Mutating a nanobody against an Ancylobacter DUF1488 protein

The target is a DUF1488 domain-containing protein from Ancylobacter, possibly a single domain of it: MTLHHSAKPPEDINDRKAIRFFFRGDEDIVECLVGWDALERLENSPLDSRADRMARFEQHRLLIEAAALRKMEKASTDERPLTLDAQDVLEGPVA

The binder is a 118-residue nanobody that starts as: QGQLVESGGGLVQPGGSLRLSCADAGDISTYLLQAWYRQAPGKERELVARITHQGFILYADFVKGRFTISRDNAKSTLYLQMNSLKPEDTAMYYCARLELSGYFKFYWGQGTRVTVSA

This is the structural model for those sequences.
């Protein structure tokens, strides 16, 4: 699968405490949320502003998209939006 | 899938040290991250340490400064220096890599056993 940037930009959603982004698969676009707590755990450091959260998201976007793909494959779920927490972004795929 | 071969495990007393190595024949320019994971009997596999191709390092909370991840790109080798080992560090230790291209696939080694016992 070749990764493409989604046409819809990521958005920091305060009331969900998450960044919404769109992950492009082979034929599908999947709406995803990655929690603010997950973003903090990617570097084990706090995030105090929307700008800092968006910057960390962009720095780790490929890793976050890989976690989304792993969660879709592991859970075999149609849940939307696909929600990623701290464990999801730190967990490796099952061997 | 690529070949990852871990070595350096063994039996040590509490407080001892081991250095794990992971020989990796893949093209390092295609890696998104490299990591060490561990799995104790009856427990889920958990992250120990990872390093991204950009050089960001993350350690699991339980490491508490005792372990150091490093890599030698010229030798295509990933290392984990483990100091001040405790019995709870007893596990199979796996090296892993996530490819930058393709399907975001993790490649795993067969593991090396670390046993820490009095």

Numbering runs sequentially along each chain, without an antibody scheme. The target site includes helical residues at R41 to E43, between Q59 and L69, and at V89 to E91, plus loop residues N44 and G92 to A95. All structures and binding effects here are model predictions, so experiments might show otherwise.

Each trial mutates the incumbent, the best design so far, and its mutations carry forward only if the variant takes over. Mutated positions always belong to the binder, and the residues they touch to the target.

Trial 1 changes F to Y at position 56, Y to G at position 103 and K to E at position 105. The starting design has no reliable placement on the target, so its contacts are unknown. Predicted affinity decreases. The variant is also unplaced, leaving no structural explanation.

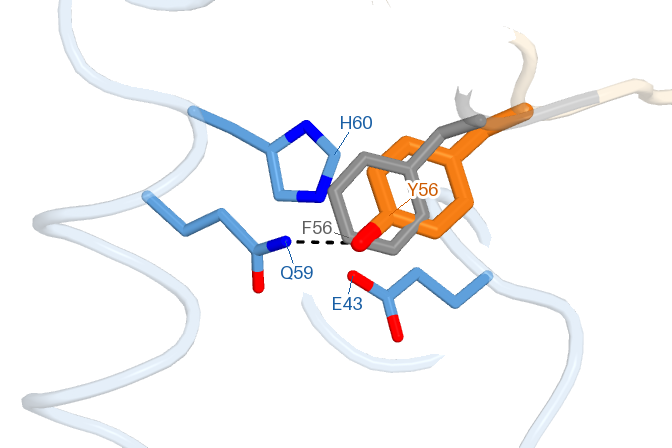
F to Y at position 56 near target E43, Q59 and H60, with the old side chain gray, the new orange and target residues blue. The close-ups each come from a single predicted structure, whose polar contacts are dashed; some don't hold up in repeat predictions, and the text doesn't count them.

Trial 2 changes L to T at position 98 and G to L at position 102, both in CDR3 and without known contacts. The pair is predicted to weaken binding. Again there is no dependable pose to interpret.

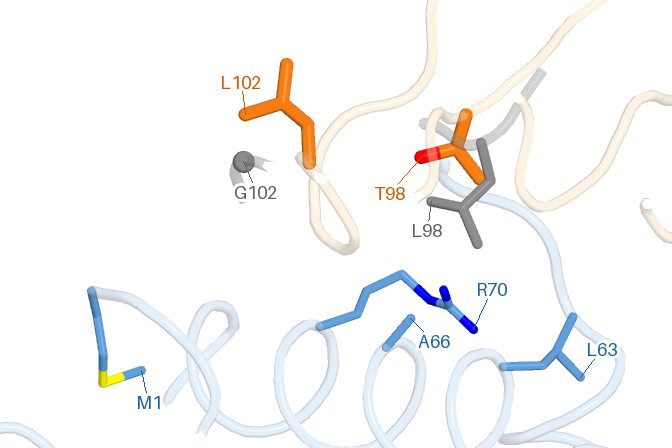
L to T at position 98 and G to L at position 102, with target L63, A66 and R70.

Trial 3 changes T to N at position 30 in CDR1 and L to N at position 58 in CDR2, neither with known contacts. Predicted affinity increases, and the variant becomes the incumbent. A pose emerges in which N58 hydrogen-bonds to the target's R41 backbone and rests against L90, while N30 makes no lasting contact. An amide can form a bond that leucine's side chain cannot, which plausibly helps, though neither mutation is tested alone.

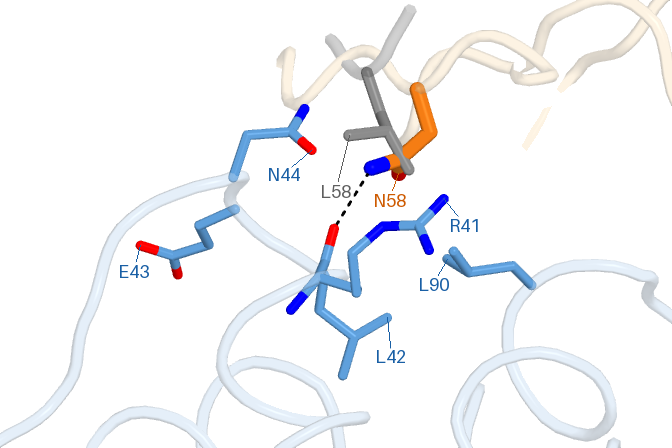
L to N at position 58, with target R41, N44 and L90.

Trial 4 changes F to K at position 104 and F to L at position 106, in CDR3. F104 lies against target L3, L62, E65, A66 and L69, and F106 against P93. Predicted affinity decreases sharply. The pose becomes uncertain, perhaps because charged lysine suits that mostly nonpolar patch poorly.

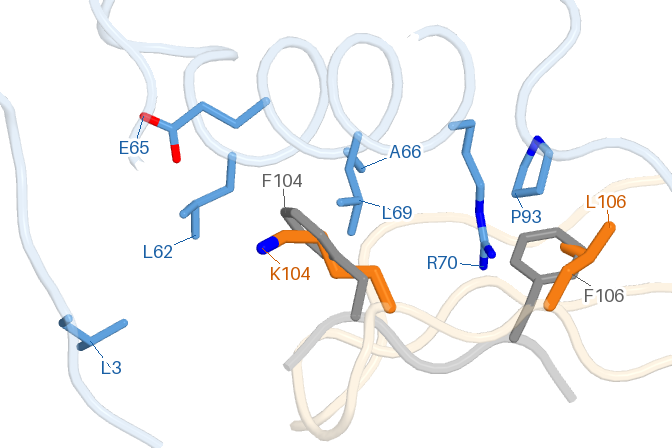
F to K at position 104 and F to L at position 106, with target L62, A66 and P93.

Trial 5 changes I to T at position 28, which has no steady contact, and Q to L at position 54, which hydrogen-bonds to the target's Q59 backbone. The mutations are predicted to strengthen binding, and both are kept. L54 now packs against Q59, T28 finds no partner, and binder L33 loses contact with target L63. Packing may be worth more here than the hydrogen bond, although T28 could contribute indirectly.

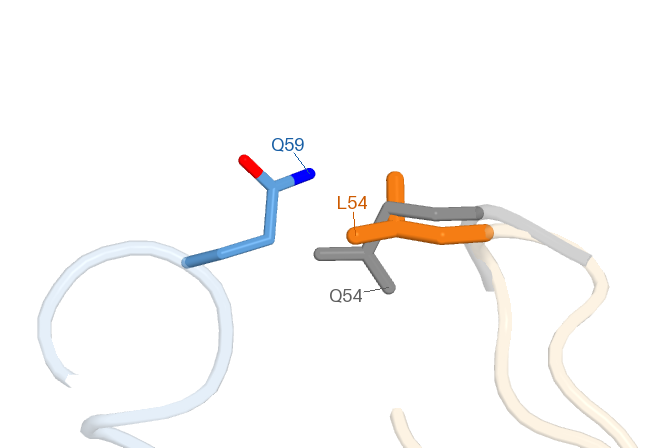
Q to L at position 54, beside target Q59.

Trial 6 changes L to Y at position 98 and F to I at position 106. L98 only grazes target L63, A66 and P93, while F106 covers P93 and V94. A large decrease in predicted affinity follows. Y98 meets G92 and P93, and I106 retains only P93. Binder F104 gains target R70, but binder T52 and L100 lose L63 and L62, respectively. The bulkier tyrosine may push the loops off these leucines.

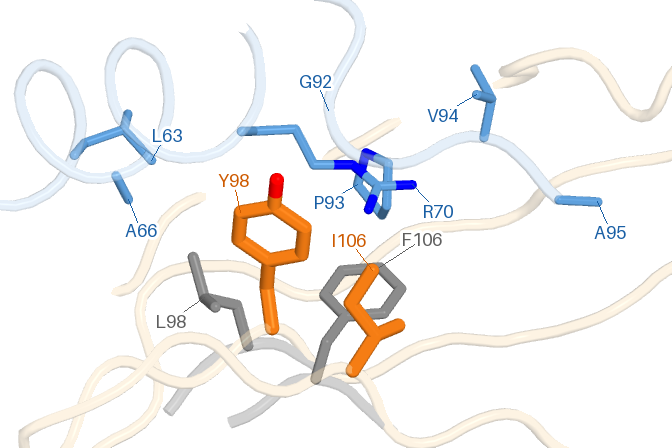
L to Y at position 98 and F to I at position 106, with target G92, P93 and V94.

Trial 7 changes F to S at position 56 and F to E at position 104. The first ring touches target E43 and H60, the second E65 and A66. This is predicted to weaken binding greatly. No clear pose remains, probably because two packing surfaces disappear and a negative charge arrives near E65.

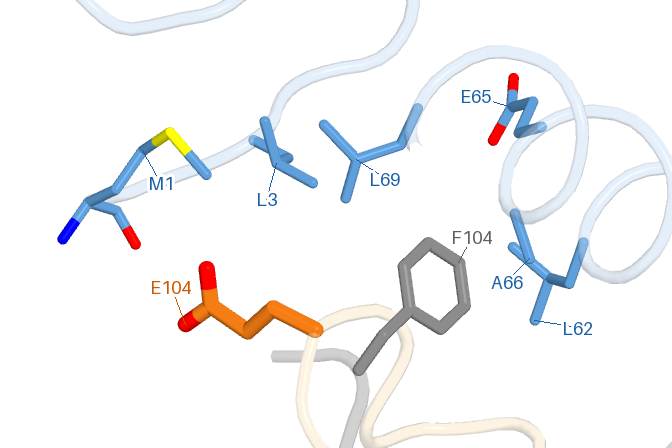
F to E at position 104, with target L62, E65 and A66.

Trial 8 changes R to I at position 50, N to L at position 58 and F to I at position 106. R50 hydrogen-bonds to the target backbone at V89 and L90, and N58 at R41. Both also lean on L90, while F106 touches P93 and V94. Predicted affinity decreases steeply. The binder adopts a different pose, with I50 and I106 on target L62, and L58 against L3, H4, H5, F23 and E65. Those lost hydrogen bonds may be what orients the incumbent.

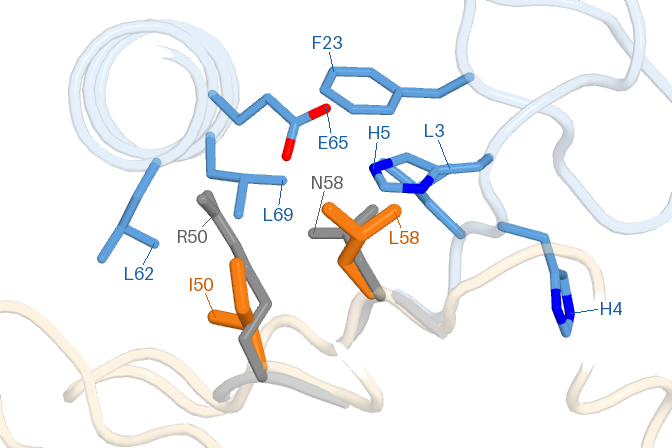
N to L at position 58 and R to I at position 50 near target H4, F23 and L62, with the old binder overlaid on the new pose.

Trial 9 changes L to H at position 54, which touches target Q59, and F to D at position 104, which touches E65 and A66. Binding is predicted to weaken severely. The variant cannot be placed reliably, consistent with an acidic side chain being a poor substitute for the ring beside E65, though histidine may also cost something.

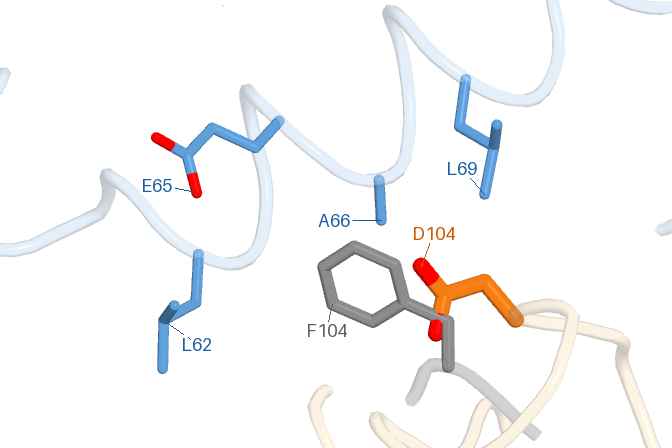
F to D at position 104, with target E65, A66 and L69.

Trial 10 changes Q to M at position 34, Y to G at position 103 and F to W at position 106. Only F106 has steady contacts, with target P93 and V94. Predicted affinity increases, and all three mutations enter the incumbent. W106 sits on P93, binder L33 regains target L63, and M34 and G103 make no persistent contact. A broad indole may suit proline well, but the other mutations could help by reshaping the loops.

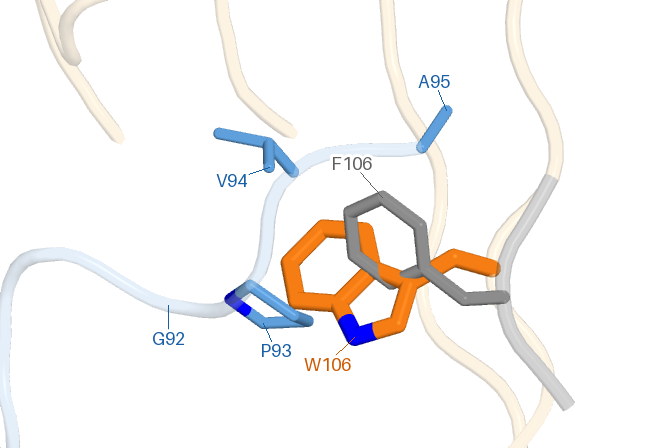
F to W at position 106, with target G92 through A95.

Trial 11 changes L to Q at position 54 and W to F at position 106, which contact target Q59 and P93, respectively. These reversions are predicted to weaken binding. Q54 merely brushes Q59, while F106 still meets P93. Since binder M34 and G103 remain, at least one of L54 and W106 appears useful in itself.

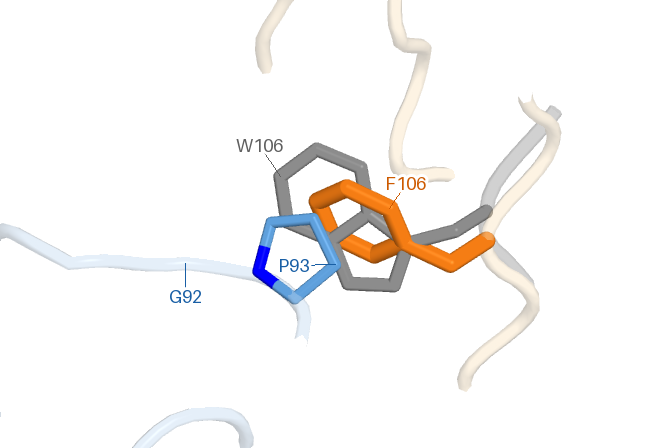
W to F at position 106, beside target G92 and P93.

Trial 12 changes L to V at position 32, R to L at position 50 and N to K at position 58. L32 nestles against target L62 and L63, while R50 and N58 bond to the target backbone. Predicted affinity decreases greatly. With no trustworthy pose left, lost hydrogen bonds and reduced nonpolar packing are both possible causes.

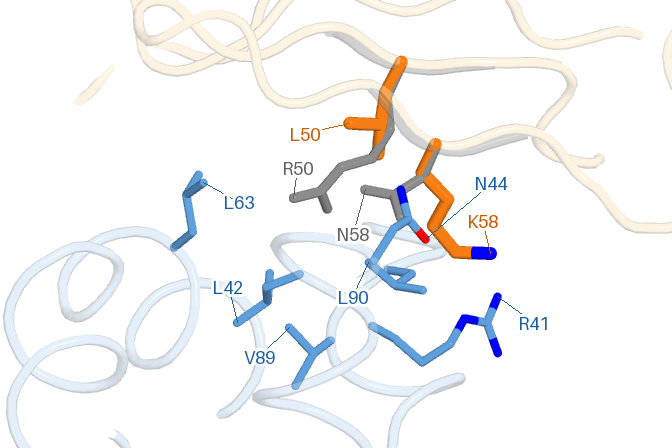
N to K at position 58 and R to L at position 50, overlaid on the earlier pose near target R41, V89 and L90.

Trial 13 changes R to W at position 50, L to R at position 54 and F to K at position 56. R50 engages target V89 and L90, L54 touches Q59, and F56 touches E43 and H60. The combination is predicted to weaken binding substantially. No settled pose results, suggesting that positive charges near E43 cannot replace CDR2's hydrogen bonds and packing.

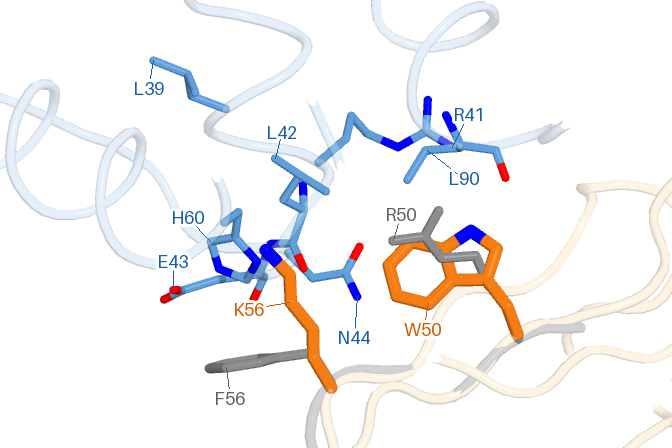
R to W at position 50 and F to K at position 56, overlaid on the earlier pose near target E43, H60 and L90.

Trial 14 changes L to N at position 54, which touches target Q59, and N to L at position 58, which engages R41 and L90. Predicted affinity decreases sharply. The pose is undefined, as in the starting design, which also has L58. This supports a role for the N58 amide without isolating it.

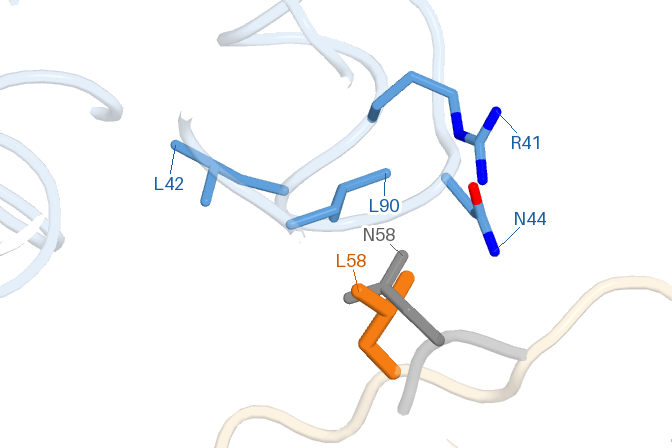
N to L at position 58, with target R41 and L90.

Trial 15 changes L to E at position 54, on target Q59, and F to L at position 104, on L62, E65 and A66. Binding is predicted to weaken greatly. E54 scarcely reaches Q59, L104 touches target L3 and A66, and binder T52 and L100 lose L63 and L62. Being nonpolar may not suffice at position 104, though the new glutamate could share the blame.

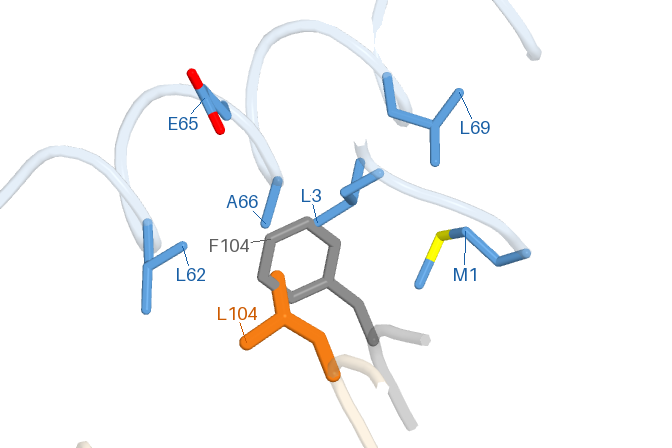
F to L at position 104, with target L3, L62 and A66.

Trial 16 changes R to S at position 50, which bonds to target V89 and L90, and F to H at position 56, which lies on E43 and H60. The decrease in predicted affinity is large. No reliable pose survives. Serine is probably too short to replace arginine's bonds, and histidine offers a smaller, more polar ring.

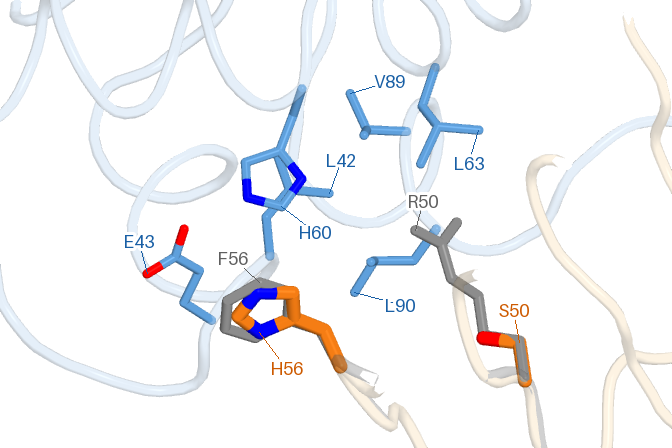
R to S at position 50 and F to H at position 56, overlaid on the earlier pose near target E43, H60, V89 and L90.

Trial 17 changes L to V at position 32, which touches target L62 and L63, and I to Q at position 57, whose backbone hydrogen-bonds to target N44. This is predicted to weaken binding severely. The placement becomes uncertain. Valine may fall short of the leucines, while glutamine could keep a backbone bond, so the contacts do not explain any cost at position 57.

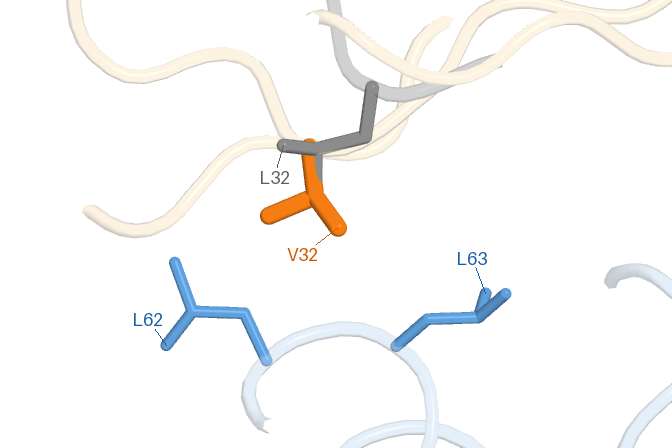
L to V at position 32, beside target L62 and L63.

The best design overall comes from trial 10: QGQLVESGGGLVQPGGSLRLSCADAGDTSNYLLMAWYRQAPGKERELVARITHLGFINYADFVKGRFTISRDNAKSTLYLQMNSLKPEDTAMYYCARLELSGGFKWYWGQGTRVTVSA

It carries T28, N30, M34, L54, N58, G103 and W106. Its predicted binding is far better than the starting design's, although the modelled interface is only moderately certain.

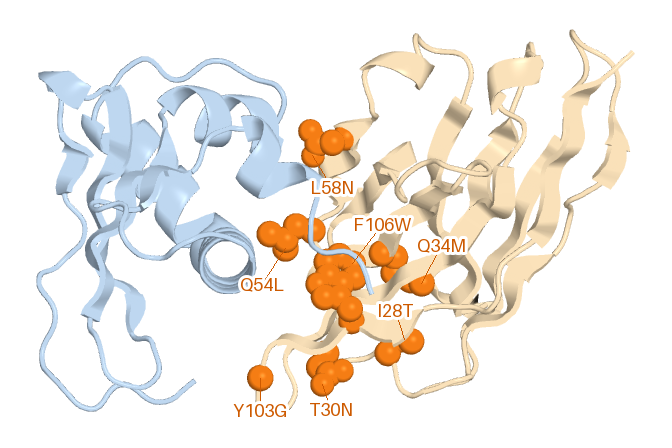
The final complex, with the target pale blue, the binder pale orange and side chains that differ from the start as orange spheres.

The predictions favor a binder that combines hydrogen bonds to the target backbone with close nonpolar packing. A long arginine at position 50 reaches target V89 and L90, and an asparagine at 58 reaches R41. The binder's I57 backbone and framework Y37 add bonds to target N44 and E91. Binder L32, L33, T52 and L100 cover target L62 and L63, and leucine at 54 suits Q59. Aromatic rings are favored at 56 against target E43 and H60, at 104 against L62, E65 and A66, and at 106 against P93, with framework W108 on target A95.

The predictions disfavor replacing binder R50, F56 or N58, putting a charge or leucine at 104, shortening L32, enlarging L98, or using polar residues at 54 and aliphatic ones at 106. Because every trial combines mutations, each of these preferences remains an inference.